# Minibinder edits against a Photobacterium galatheae NlpC/P60 protein

The target is an NlpC/P60 domain-containing protein from Photobacterium galatheae.

Target sequence: MKLQLTRRLKRCLSKVLSVYPDGCDMSASEQGFMHNHAFVVLFCAEVEMVKIKWALFFCFRQKWLKVFPLAAVLILAGCSSKPETNDEPVEKTLATQTSSQIPSSIAIQPPPPSFMTVYQSWKGTPYRLGGTTRSGIDCSAFVQLTYSEVYKRMLPRTTSEQSRIGKPVPLSLAKKGDLIFFRTGRTLRHVGIYMGNNAFLHASTSQGVVVSSLDIPYWRRAFWQVRRLQ

Starting binder: NEEERERREMIRILEDVKDTLEEMYEEARDMFYSIKRVLREHPGISGSIRSALESQLRFLKHFMEVVREAVDEVQEMIDELRNQ

All structures and binding effects here are a prediction model's estimates, not measurements.

## The first helix and the target's loops

The first variant changes glutamate 23 to leucine, glutamate 26 to serine and aspartate 30 to glycine. Glu23 rests on the target's Phe57 and Leu188, while the other two only graze the target. This form is predicted to perform worse than the starting binder, which remains the working design. No reliable pose emerges to explain why.

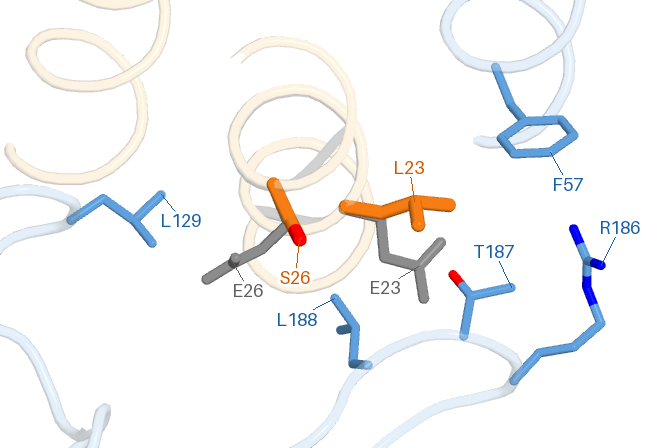
Glutamate 23 to leucine and glutamate 26 to serine near target Phe57, Leu129 and Leu188, with old side chains gray, new ones orange and target residues blue. The close-ups each come from a single predicted structure, whose polar contacts are dashed; only those that persist from model to model count as bonds in the text.

Next come aspartate 16 to glutamate, valine 17 to lysine and glutamine 56 to methionine. The originals touch target Lys53 (by a salt bridge), Leu9 and Phe68, respectively. According to the model, the edits likely leave binding about the same, and they are not kept. The binder shifts and loses that bridge, but new ones to target Lys2 and Lys15 may compensate.

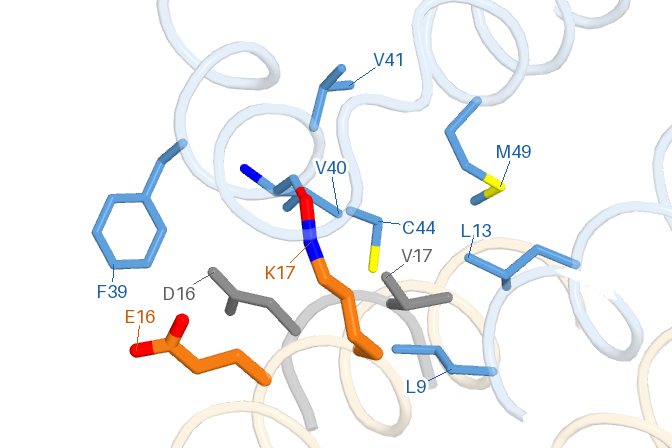
Valine 17 to lysine and aspartate 16 to glutamate near target Leu9, Leu13 and Met49.

Another variant changes glutamate 26 to glutamine and arginine 29 to glutamine. Glu26 brushes target Leu129 and Leu188; Arg29 pairs with target Asp138 but lies near the like-charged Arg157. The variant shows far better predicted binding and becomes the working design. Gln26 packs on target Leu188 and hydrogen bonds to the Arg189 backbone, while Gln29 stays against Thr158. The new bond and relief of repulsion could both contribute.

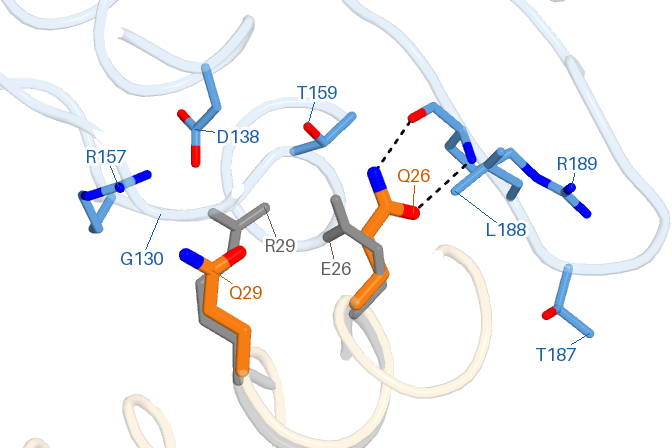
Arginine 29 to glutamine and glutamate 26 to glutamine near target Asp138, Arg157, Leu188 and Arg189.

Glutamate 23, glutamine 29 and valine 71 each change to tyrosine. Glu23 now hydrogen bonds to the target's Arg186 backbone, and the others touch target Thr158 and Leu129. With these edits in place, the modelled binder plausibly binds worse, so they are dropped. Tyr29 gains a hydrogen bond to target Arg157, but the pose moves, Tyr23 lacks the backbone bond and Gln26 leaves target Leu188. The rings may be too bulky together.

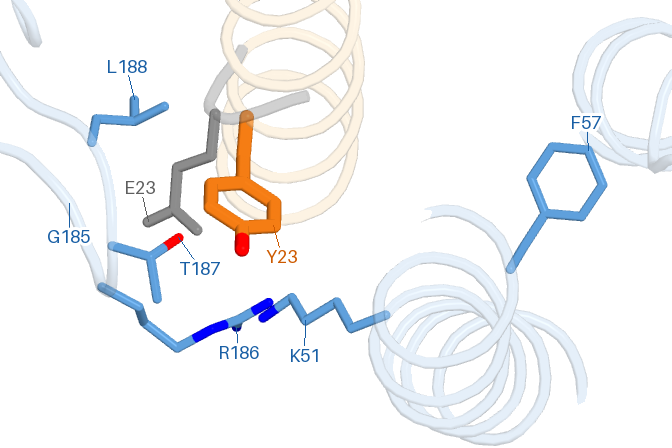
Glutamate 23 to tyrosine near target Lys51, Arg186, Thr187 and Leu188.

## The middle of both helices

On the second helix, the edits are valine 67 to methionine and arginine 68 to aspartate. Val67 skims target Val16; Arg68 lies against target Leu129 and the like-charged Arg128. The variant is expected to lose much affinity and is set aside. Met67 reaches target Val16, but Asp68 hardly meets either neighbour. Arginine's reach may matter more than its charge, although methionine could also be responsible for the loss.

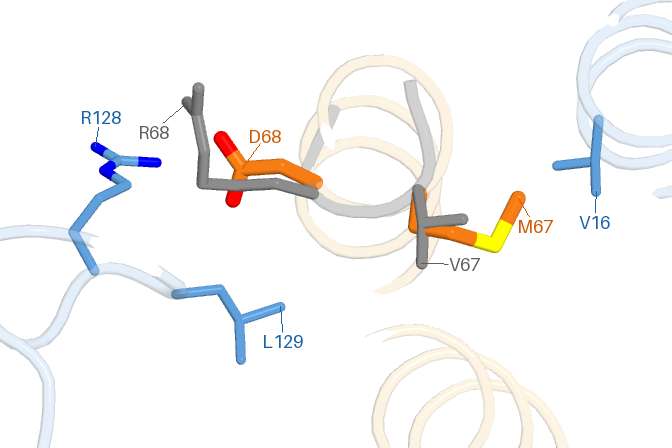
Arginine 68 to aspartate and valine 67 to methionine near target Val16, Arg128 and Leu129.

The next variant combines glutamate 23 to aspartate, phenylalanine 59 to isoleucine and phenylalanine 63 to histidine. Glu23 holds the target's Arg186 backbone, Phe59 touches target Val19, Pro21 and Phe68, and Phe63 touches Val19, Tyr20 and Phe60. Under these edits the predicted interface weakens, and the working design stands. Asp23 bonds to target Thr187 and Leu188 instead, Ile59 loses steady contact, and His63 leaves target Phe60. Reduced hydrophobic packing is one possible cause.

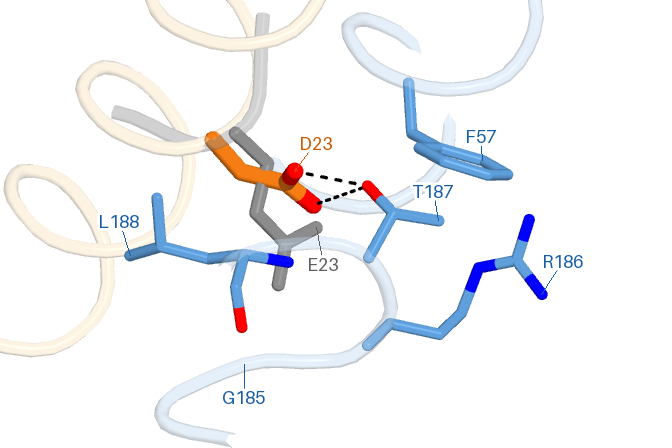
Glutamate 23 to aspartate near target Arg186, Thr187 and Leu188.

Then come aspartate 30 to glycine, methionine 31 to valine and valine 66 to arginine. Asp30 hydrogen bonds to target Thr158, Met31 spans target Trp64, Phe68, Ala71 and Ile75, and Val66 touches Lys15, Val16 and Val19. This form is predicted to perform on a par with the working design and is not adopted. Gly30 loses the bond and Val31 keeps only target Trp64, suggesting that the lost contacts are dispensable or offset elsewhere.

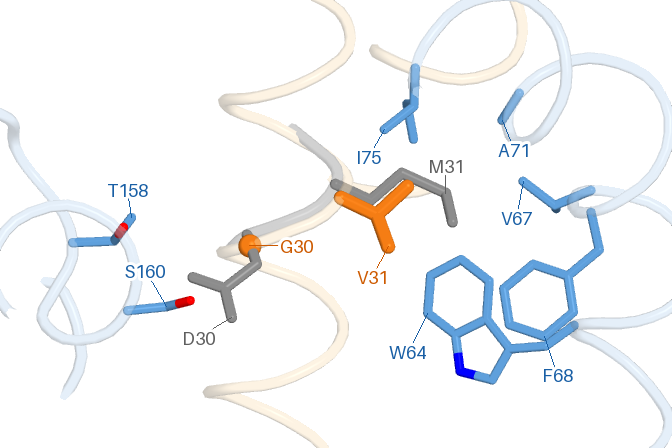
Methionine 31 to valine and aspartate 30 to glycine near target Trp64, Ile75 and Thr158.

The following edits are tyrosine 25 to phenylalanine, methionine 31 to leucine and histidine 62 to arginine. Tyr25 packs on target Leu129 and hydrogen bonds to the Gly130 backbone, Met31 covers the patch around target Trp64, and His62 touches target Val19. The model says they likely enhance binding, and all are carried forward. Phe25 keeps the packing without the bond, Leu31 touches only target Trp64, and Arg62 stays on Val19. Binder Glu73 gains a salt bridge to target Lys15, but the contacts do not clearly explain the improvement.

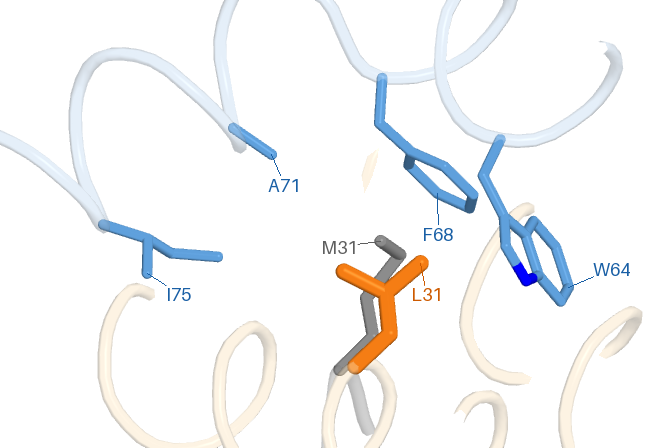
Methionine 31 to leucine near target Trp64, Phe68, Ala71 and Ile75.

Another variant pairs glutamine 26 to glycine with aspartate 72 to phenylalanine. Gln26 bonds to the target's Arg189 backbone, and Asp72 forms a salt bridge with target Arg128. The variant shows poorer predicted binding and is discarded. Neither replacement holds a steady contact and the pose shifts, so either polar link may help position the binder.

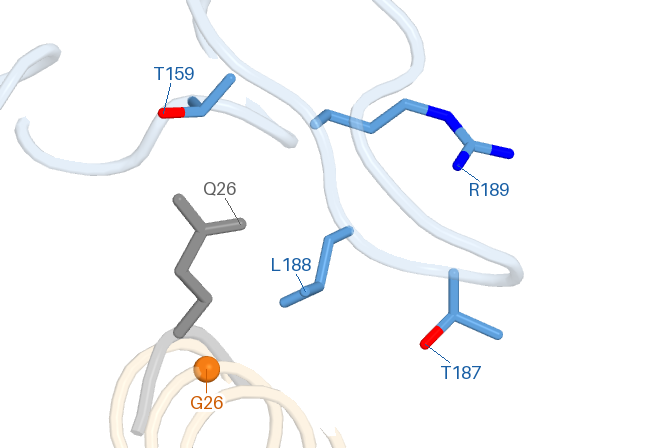
Glutamine 26 to glycine near target Thr187, Leu188 and Arg189.

Next are aspartate 16 to glutamate, glutamate 23 to lysine and phenylalanine 63 to methionine. Asp16 grazes target Lys53, Glu23 bonds to the target's Arg186 backbone, and Phe63 sits against target Val19, Tyr20 and Phe60. With these in place, the modelled binder plausibly binds far worse, and none is kept. There is no trustworthy pose; repulsion between Lys23 and target Arg186, or loss of the ring, can only be guessed at.

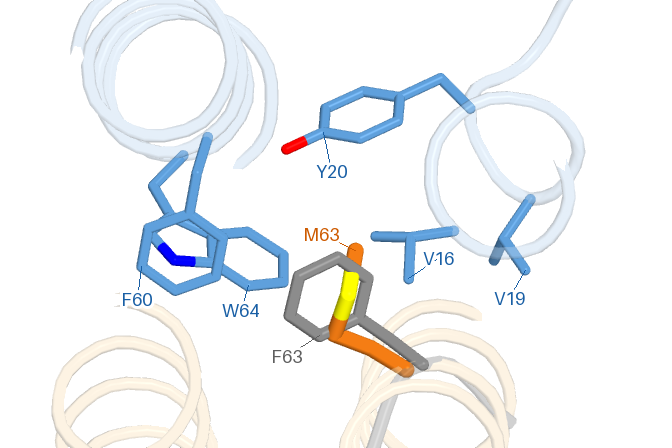
Phenylalanine 63 to methionine near target Val19, Tyr20 and Phe60, with the variant laid onto the earlier design's pose.

Tyrosine 33 to methionine accompanies phenylalanine 63 to tryptophan. Tyr33 lies on target Arg157 and Thr158, and Phe63 on the patch around target Tyr20. The variant is expected to lose affinity, leaving the working design unchanged. Met33 keeps the same partners, while Trp63 trades target Tyr20 for Val16. The larger ring may fit less well, though its effect is not isolated.

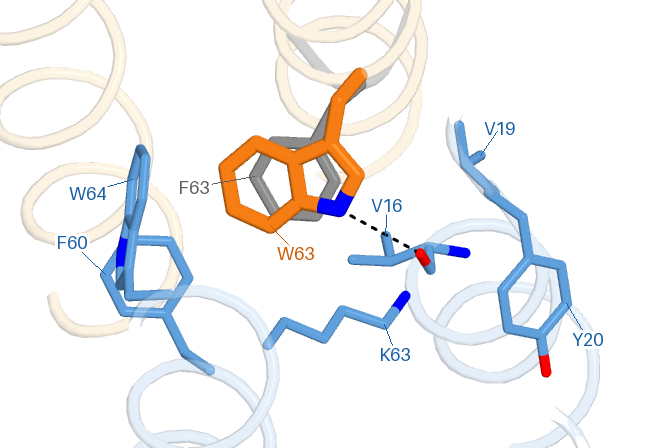
Phenylalanine 63 to tryptophan near target Val16, Val19, Tyr20 and Phe60.

## The target's N-terminal helix and neighbouring patches

This variant changes glutamine 26 to tryptophan, phenylalanine 59 to tyrosine and methionine 77 to tryptophan. Gln26 holds the target's Arg189 backbone, Phe59 touches target Val19, and Met77 packs on target Leu5, Arg8 and Leu9. Under these edits the computed interface becomes much weaker, so they are dropped. Trp26 moves to target Leu129 and Asp138, Tyr59 bonds to the Val19 backbone, and Trp77 adds Cys12. The pose shifts, perhaps through added bulk and loss of the glutamine's bond.

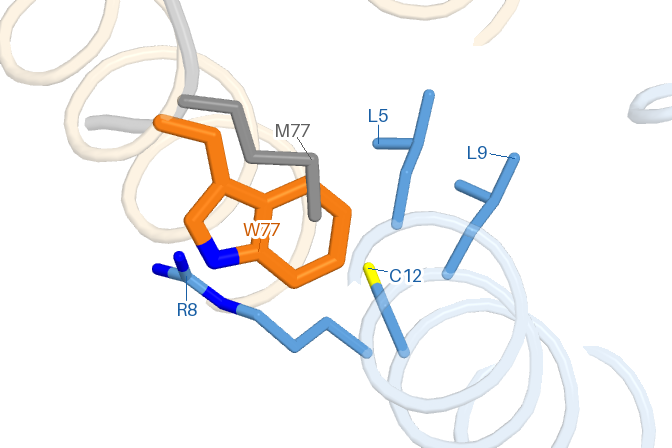
Methionine 77 to tryptophan near target Leu5, Arg8, Leu9 and Cys12.

Leucine 14 to methionine comes with leucine 60 to phenylalanine. The leucines touch target Leu9 and Trp64, respectively. This form is predicted to roughly match the working design and is not retained. Met14 preserves its contact while Phe60 has no steady partner, suggesting some tolerance at both positions.

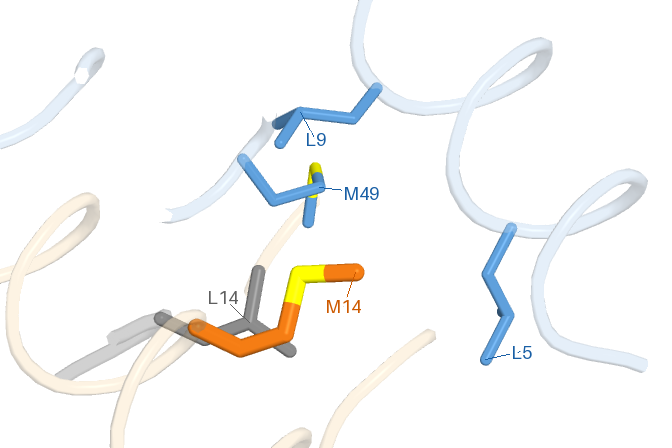
Leucine 14 to methionine near target Leu5, Leu9 and Met49.

The next edits are valine 38 to tyrosine and phenylalanine 63 to tyrosine. Val38 touches target Leu74, and Phe63 touches target Val19, Tyr20 and Phe60. By the model's account they likely diminish binding, and neither is kept. Tyr38 stays on target Leu74, while Tyr63 exchanges Tyr20 for Trp64. A hydroxyl may suit this largely nonpolar patch poorly.

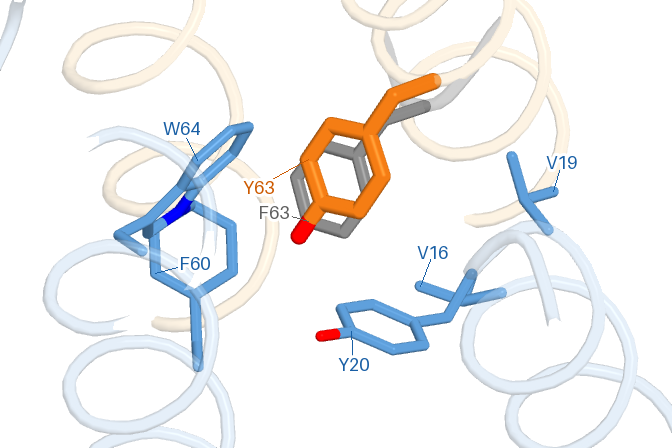
Phenylalanine 63 to tyrosine near target Val19, Tyr20, Phe60 and Trp64.

On the first helix, glutamate 22 to methionine joins methionine 24 to leucine. Glu22 lies against target Leu129 and Leu188, while Met24 only brushes target Val16, Tyr20, Leu56 and Phe60. The variant shows better predicted binding and becomes the working design. Met22 meets the same leucines without a charge, and Leu24 packs on target Phe57 and Phe60. Both plausibly improve the hydrophobic fit.

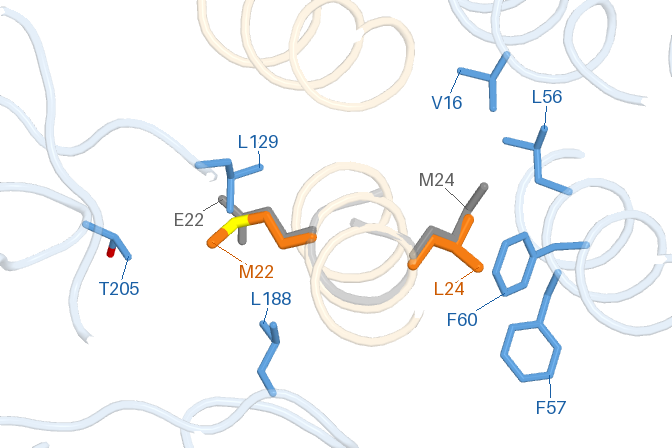
Methionine 24 to leucine and glutamate 22 to methionine near target Phe57, Phe60, Leu129 and Leu188.

Aspartate 30 to methionine is combined with methionine 77 to phenylalanine. Asp30 hydrogen bonds to target Thr158, and Met77 sits against target Leu5, Arg8 and Leu9. With these in place, the modelled binder plausibly binds worse, and the working design stays. Met30 touches target Ser160, Phe77 loses Leu9, and binder Glu76 loses its salt bridge to target Arg8. Position 77 may need flexibility that rings lack.

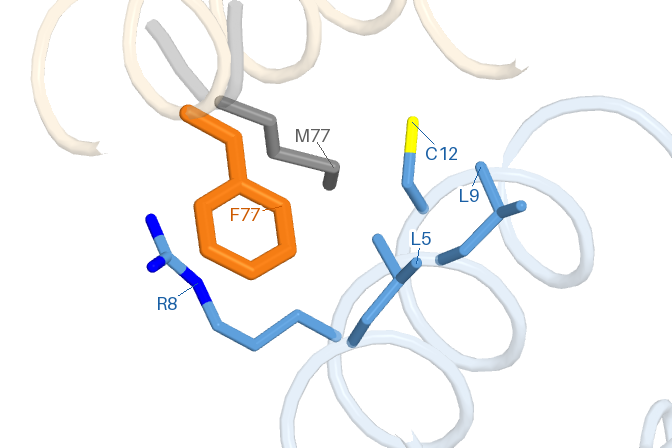
Methionine 77 to phenylalanine near target Leu5, Arg8, Leu9 and Cys12.

## The target's loops and charged edges

Another variant changes methionine 22 to leucine and glutamate 80 to threonine. Met22 touches target Leu129 and Leu188; Glu80 pairs with target Arg8. The variant is expected to lose affinity and is not adopted. Leu22 keeps both partners, but Thr80 has no steady contact and binder Glu23 loses its backbone bond and salt bridge to target Arg186. These polar losses may account for the decline.

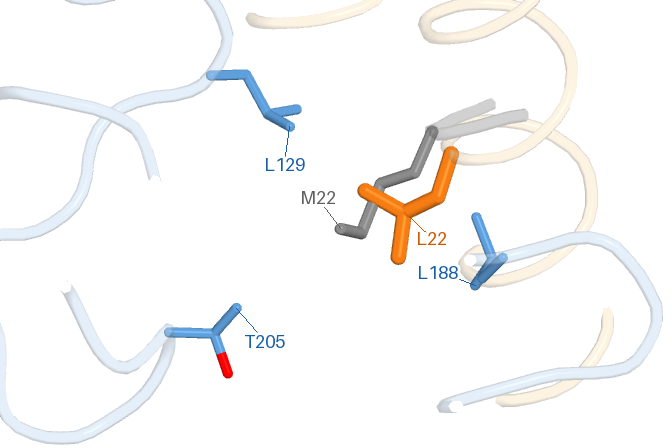
Methionine 22 to leucine near target Leu129, Leu188 and Thr205.

Tyrosine 33 to proline comes with glutamate 41 to tyrosine. Tyr33 packs on target Arg157 and Thr158, while Glu41 grazes target Ser81. Under these edits the predicted interface weakens, so they are dropped. Pro33 touches target Glu161 instead, Tyr41 only brushes Glu84, and binder Arg37 loses its salt bridge to target Glu161. Proline removes the aromatic ring and may distort the helix.

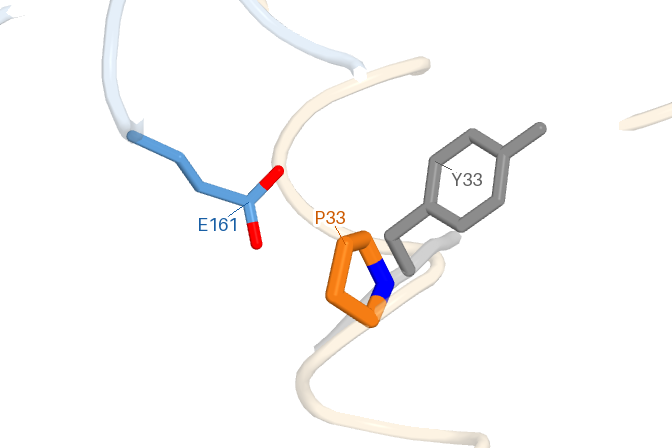
Tyrosine 33 to proline near target Glu161, with the old binder laid onto the new pose.

## What the target favors

The best design carries Met22, Leu24, Phe25, Gln26, Gln29, Leu31 and Arg62. It has a confidently modelled interface and is predicted to bind far better than the starting binder.

Final binder: NEEERERREMIRILEDVKDTLMELFQEAQDLFYSIKRVLREHPGISGSIRSALESQLRFLKRFMEVVREAVDEVQEMIDELRNQ

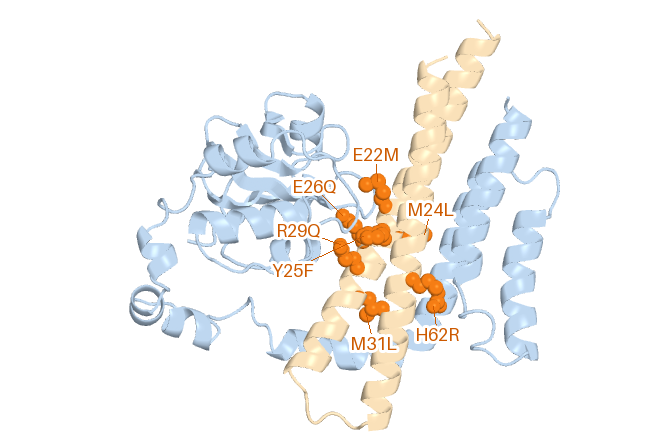
The final complex, with the target pale blue, the binder pale orange and side chains that differ from the start as orange spheres.

Because edits always came in groups, preferences at single positions are inferences. The predictions favor nonpolar binder side chains on the target's hydrophobic patches: Met22 and Phe25 on Leu129, Leu24 on Phe57 and Phe60, Leu31 on Trp64, Phe63 on Val19, Tyr20 and Phe60, and Met77 on Leu5 and Leu9.

Along the target's loops, they favor binder Glu23 and Gln26 for backbone hydrogen bonds to Arg186 and Arg189, with neutral Gln29 and aromatic Tyr33 against Thr158. They also favor keeping long Arg68 on target Leu129, and acidic Asp72, Glu73, Glu76 and Glu80 opposite target Arg128, Lys15 and Arg8.

The predictions argue against rings at binder position 77, proline at 33 and shortening Arg68 to aspartate. Every variant that replaces Glu23, Gln26 or Phe63 is predicted to bind worse, so those residues are best left in place.